Scientist: The target is a replicative helicase inhibitor G39P N-terminal domain-containing protein from an unclassified Clostridium.

Target sequence: MNKEVFKEQMDILLIAYPNWRIKETDPTTMKVWYESLTENGFNDDNFPKVVKAYMTKECLPPTIASLIDCKKRNGLYEKKKPKLNFVYRDL

Starting nanobody, numbered sequentially: QVQLVESGGGLVQAGDSLRLSCAASGRTFSIKSMAWFRQAPGKEREFVAAIYFRGGSTYYADSVRGRFTISKDNAKNTVNLRMNSLKSEDTAIYYCAAGPHFVPLGPDEPDDYNYWGQGTQVTVSS

Colleague: Every structure and binding effect we discuss is computed, not measured.

Scientist: The first mutant changes the binder's Gly55 to His, Leu105 to Phe and Asp111 to Glu. Gly55 grazes target Lys23, Asp111 has no steady partner, and Leu105 lies against target Lys3, Phe6, Lys7, Met30 and Lys31. Does binding survive intact?

Colleague: Yes, and it is predicted to improve, so this becomes the working design. Phe105 keeps those contacts and adds target Tyr34, His55 hydrogen-bonds to target Glu24, and Glu111 brushes target Glu4, while binder Pro104 leaves target Met30. Fuller packing and the new hydrogen bond may both help.

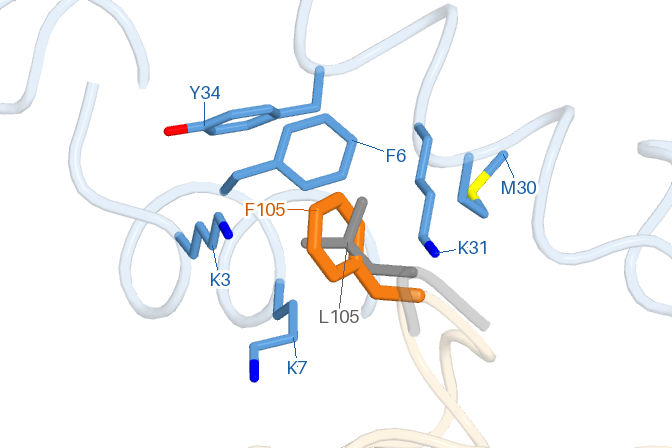
Leu105 to Phe, old side chain gray and new orange, with target Lys3, Phe6, Lys7, Met30, Lys31 and Tyr34 in blue. Here and below, any dashes link polar atoms that lie close in one sampled model; only those that persist from model to model count as bonds in the text.

Scientist: Asp112 forms a salt bridge with target Lys7. Up, down or flat: how does Asp112 to Gly affect binding?

Colleague: Sharply down in the prediction, with no reliable placement on the target. Glycine cannot pair with the lysine, which probably costs an anchor.

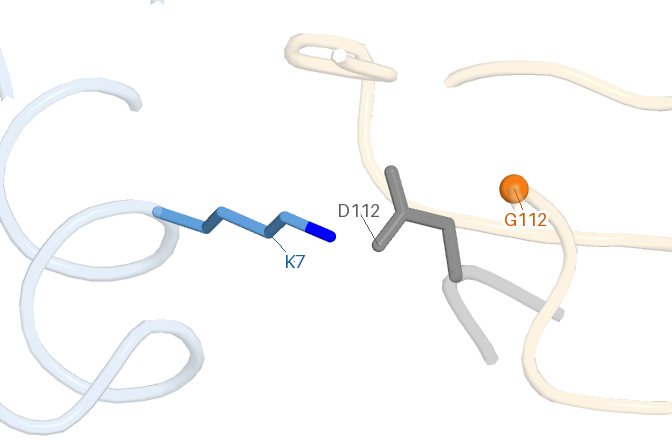
Asp112 to Gly, with target Lys7.

Scientist: Asp108 makes no steady target contact. Would ordering Asp108 to Arg give me a better binder?

Colleague: No, a far worse one is predicted. Arginine finds no steady partner either, so contacts don't explain it. Reversing the charge near the target's lysines might be unfavorable.

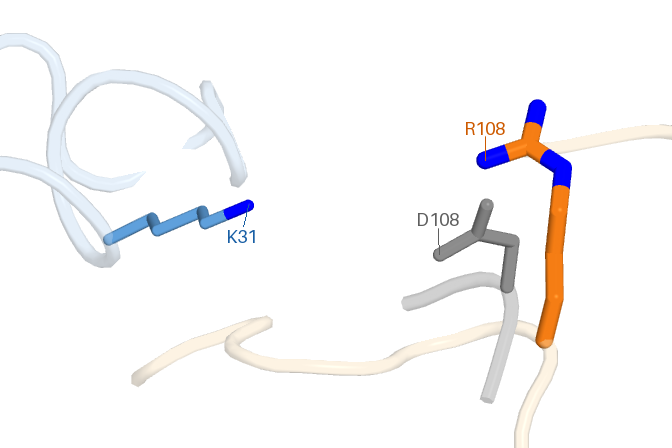
Asp108 to Arg, with target Lys31.

Scientist: Arg54 rests on target Leu14, while His101 hydrogen-bonds to target Glu4 and Asp11 and touches Lys7 and Glu8. Does binding survive Arg54 to Phe with His101 to Arg?

Colleague: No, predicted binding weakens greatly, and the pose is uncertain. Arginine may fit histidine's hydrogen-bonding site poorly, but either change could be responsible.

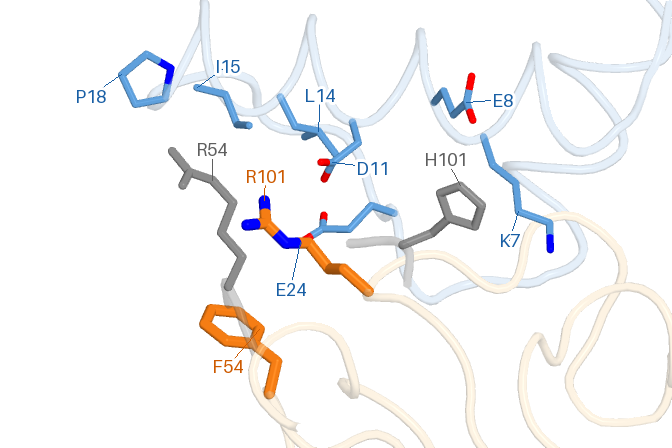
His101 to Arg and Arg54 to Phe, with target Lys7, Glu8, Asp11, Leu14 and Glu24.

Scientist: Next come Phe102 to Leu, Gly106 to Glu and Asp112 to Gly. Phe102 touches target Asp11 and Ile15, its backbone hydrogen-bonding to Asp11. Gly106 has no steady partner, and Asp112 pairs with target Lys7. Up, down or flat?

Colleague: Far down, as computed, without a dependable pose. Removing Asp112 does that alone, so we learn little about the other two.

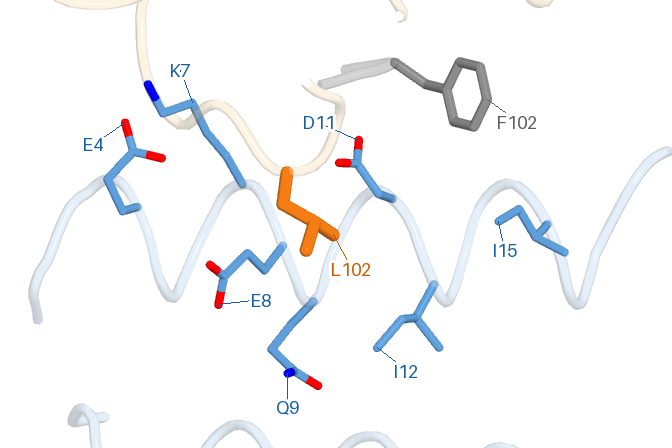
Phe102 to Leu, overlaid on the earlier design's pose, with target Glu8, Asp11, Ile12 and Ile15.

Scientist: Phe105 sits among target Lys3, Phe6, Lys7, Met30, Lys31 and Tyr34. Would Phe105 to Asp give me a better binder?

Colleague: No, a much worse one is expected, and no convincing complex emerges. Despite its lysines, this patch probably needs nonpolar bulk against their carbon chains, the methionine and the rings.

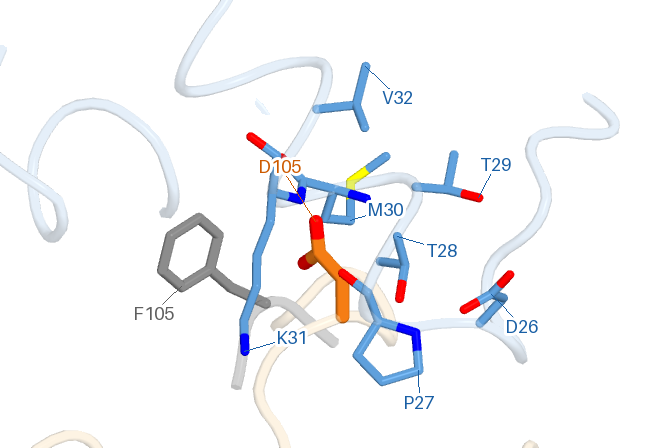
Phe105 to Asp, overlaid on the earlier design's pose, with target Pro27, Met30 and Lys31.

Scientist: Val103 touches target Met10, Asp11 and Met30, with a backbone hydrogen bond to Asp11. Does binding survive Val103 to Ile together with Phe105 to Asp?

Colleague: No, modelled binding again falls steeply, with no trustworthy pose. Asp105 is enough to account for that, and isoleucine doesn't rescue it.

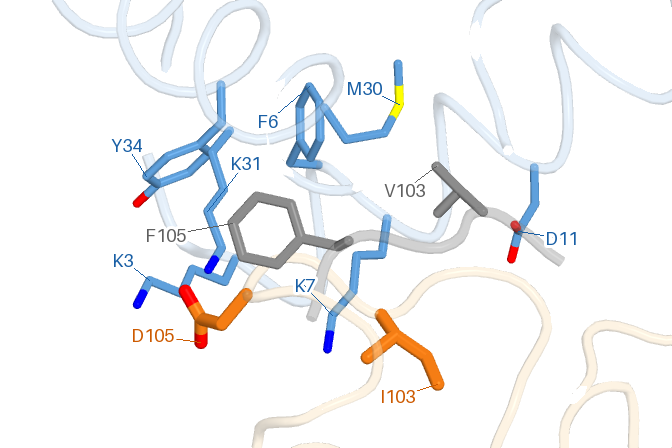
Phe105 to Asp and Val103 to Ile, overlaid on the earlier design's pose, with target Phe6, Asp11, Met30 and Tyr34.

Scientist: In that same patch, is Phe105 to Glu up, down or flat?

Colleague: Far down in the prediction, with the placement unresolved. A longer acid apparently replaces the ring's packing no better.

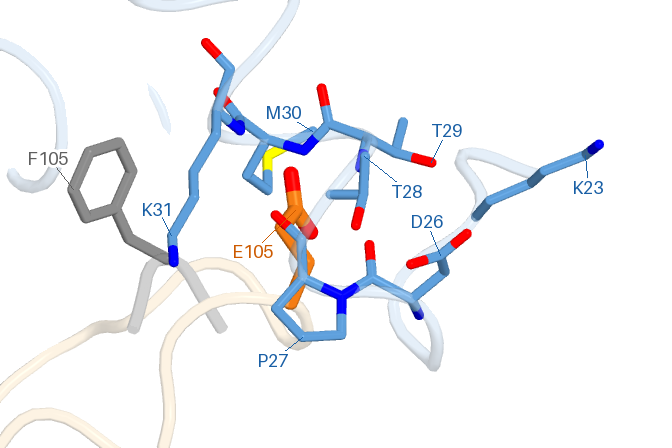
Phe105 to Glu, overlaid on the earlier design's pose, with target Pro27, Met30 and Lys31.

Scientist: Phe102 lies on target Asp11 and Ile15, and Glu109 forms a salt bridge with target Lys31. Would ordering Phe102 to Leu with Glu109 to Asp give me a better binder?

Colleague: Yes, a better one is predicted, and both enter the working design. Leu102 keeps those contacts and the backbone hydrogen bond. Asp109 loses the bridge, and binder Tyr59 loses its packing against target Thr25. The ring at 102 seems dispensable, but the contacts don't explain the gain.

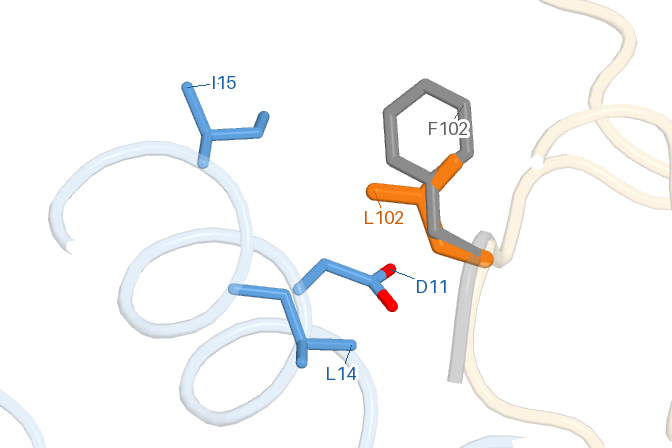
Phe102 to Leu, with target Asp11, Leu14 and Ile15.

Scientist: Pro100 only grazes target Asp11. Does binding survive Pro100 to Thr?

Colleague: Yes, and predicted binding improves, so the working design takes Thr100. It still just brushes Asp11, but its neighbors shift. Binder Val103 gains target Glu24 while losing Met10 and the backbone hydrogen bond to Asp11, and binder Pro104 moves from target Glu24 to Pro27. Removing proline's constraint may let CDR3 settle better.

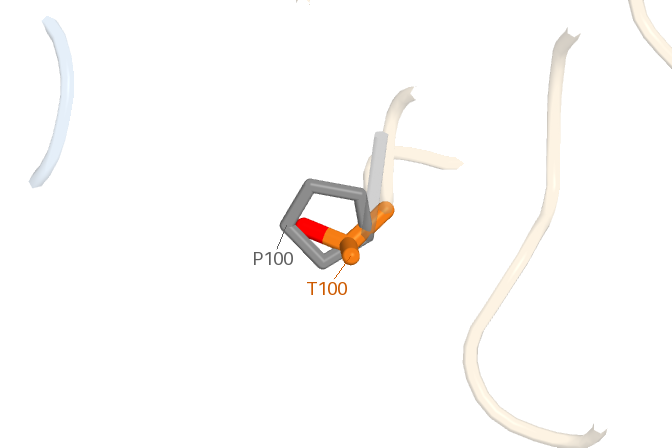
Pro100 to Thr, with no target residue near enough to draw.

Scientist: Neither Phe29 nor Gly106 steadily touches the target. Up, down or flat for Phe29 to Ser with Gly106 to Glu?

Colleague: Down, as modelled, although Glu106 forms a salt bridge with target Lys3. Ser29 has no steady partner, and binder Val103 and Pro104 shift contacts. Losing Phe29's support within the nanobody, or glycine's flexibility, might outweigh the bridge.

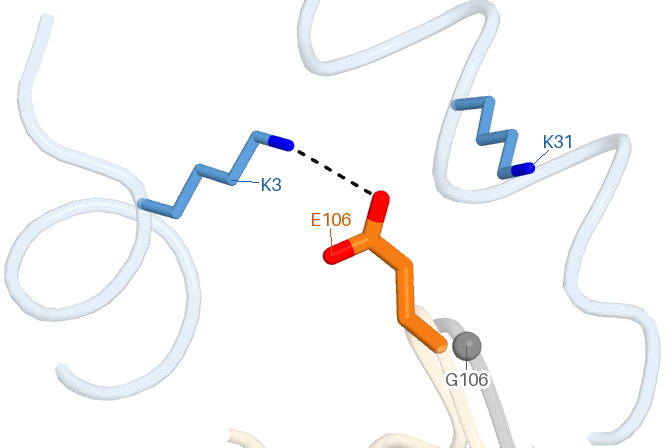
Gly106 to Glu, with target Lys3 and Lys31.

Scientist: His55 hydrogen-bonds to target Glu24 and touches Thr25, Thr100 grazes target Asp11, and Pro107 rests on target Pro27. Would His55 to Gln, Thr100 to Val and Pro107 to Ala give me a better binder?

Colleague: No, a far worse one is predicted. Gln55 hydrogen-bonds to target Glu24 and Thr25, and Val100 still grazes target Asp11. However, binder Ala107 and Tyr59 lose target Pro27, Ser57 loses target Thr25, and Arg54 shifts its packing from target Glu24 to Leu14. Looser packing along this stretch may matter, though no change is isolated.

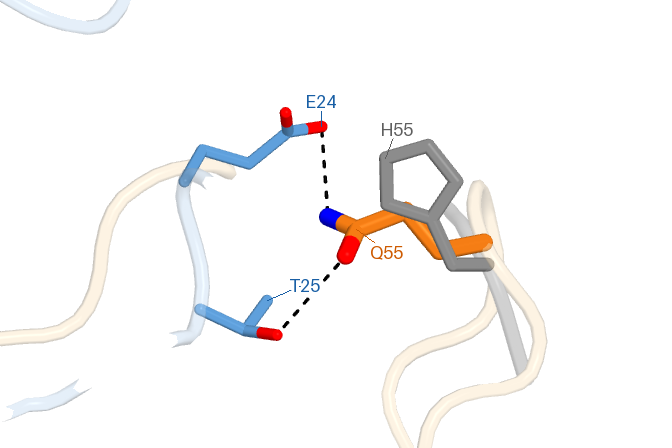
His55 to Gln, with target Glu24 and Thr25.

Scientist: Phe53 has no steady target contact, while Asp112 still pairs with target Lys7. Does binding survive Phe53 to Ser with Asp112 to Gly?

Colleague: No, it is predicted to weaken greatly. Gly112 hardly reaches the lysine, Ser53 finds no steady partner, and binder Arg54 and His55 lose packing against target Glu24. The missing salt bridge is again the likeliest cause.

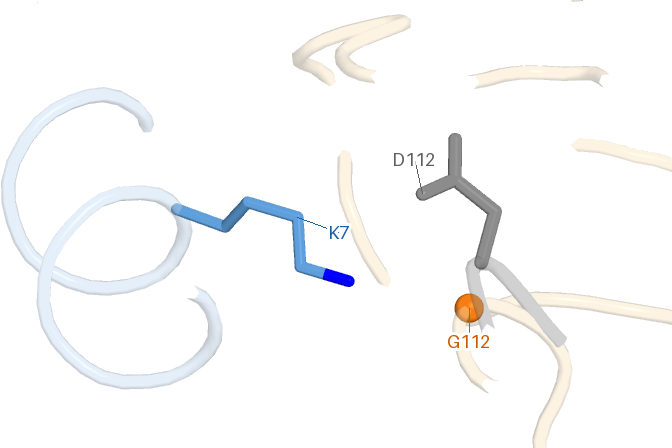
Asp112 to Gly, with target Lys7.

Scientist: Suppose we change the unengaged Gly106 to Glu, and Asp112, the partner of target Lys7, to Gly. Up, down or flat?

Colleague: Down in the prediction. Glu106 pairs with target Lys3, but Gly112 only skims target Lys7, and binder Arg54 and His55 lose their bonds to target Glu24. The new bridge apparently cannot fully replace the old.

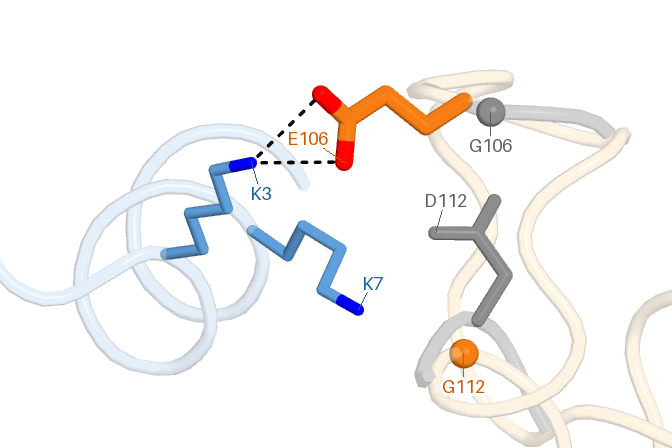
Gly106 to Glu and Asp112 to Gly, with target Lys3 and Lys7.

Scientist: His101 hydrogen-bonds to target Glu4 and Asp11, Leu102 touches target Asp11, Leu14 and Ile15, and Pro107 meets target Pro27. Would ordering His101 to Lys, Leu102 to Trp and Pro107 to Ile give me a better binder?

Colleague: No, a much worse one is expected, with no credible pose. Lysine may miss histidine's hydrogen bonds, tryptophan may crowd the helix, or isoleucine may reshape the loop. These can't be separated here.

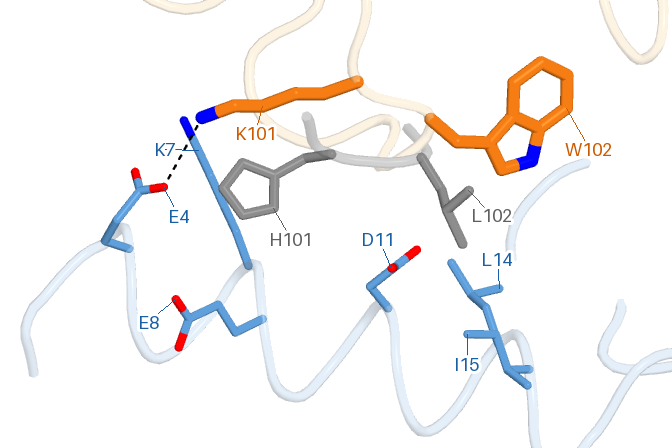
His101 to Lys and Leu102 to Trp, with target Glu4, Asp11, Leu14 and Ile15.

Scientist: Does binding survive Phe53 to Ser with Gly106 to Glu, where neither old residue steadily touches the target?

Colleague: Yes, predicted binding is about the same, and the working design stays. Glu106 again pairs with target Lys3, and Ser53 remains unengaged. Binder Arg54 trades target Glu24 for Leu14, Thr25 and the Trp20 backbone, while His55 loses its hydrogen bond to target Glu24. Gains and losses may cancel.

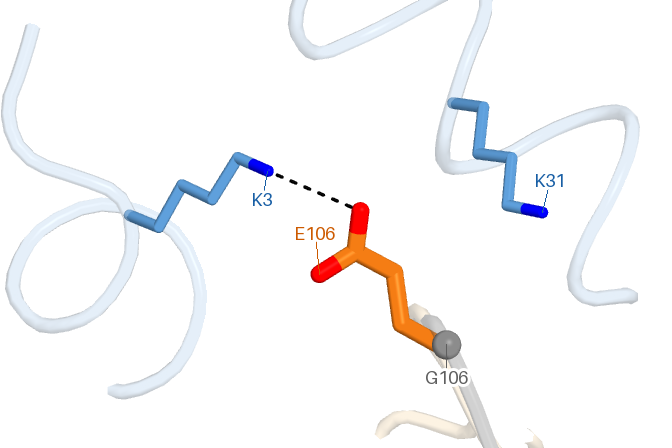
Gly106 to Glu, with target Lys3 and Lys31.

Scientist: Which design is best overall?

Colleague: The one carrying Gly55 to His, Pro100 to Thr, Phe102 to Leu, Leu105 to Phe, Glu109 to Asp and Asp111 to Glu. It is predicted to bind far better than the start, with a confidently modelled interface.

Final sequence: QVQLVESGGGLVQAGDSLRLSCAASGRTFSIKSMAWFRQAPGKEREFVAAIYFRHGSTYYADSVRGRFTISKDNAKNTVNLRMNSLKSEDTAIYYCAAGTHLVPFGPDDPEDYNYWGQGTQVTVSS

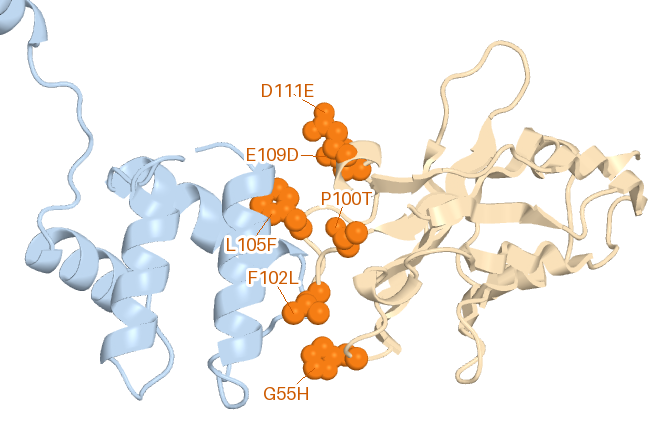
The final complex, target pale blue and binder pale orange, with side chains that differ from the start as orange spheres.

Scientist: What does this target want from a binder?

Colleague: The predictions favor an interface led by CDR3. That means a large nonpolar side chain at 105, such as Phe, against target Phe6, Met30 and Tyr34, and Asp112 paired with target Lys7. They favor keeping His101 bonded to target Glu4 and Asp11, a hydrophobic residue like Leu102 beside target Leu14 and Ile15, and Thr over Pro at 100. Binder Arg54, His55, Tyr59 and Pro107 cover target Glu24 to Pro27, though their individual worth is less certain.

They disfavor acids at 105, glycine at 112 and arginine at 108. No mutant with an extra salt bridge to target Lys3 improves predicted binding, so preserving the existing anchors looks more useful than adding that one.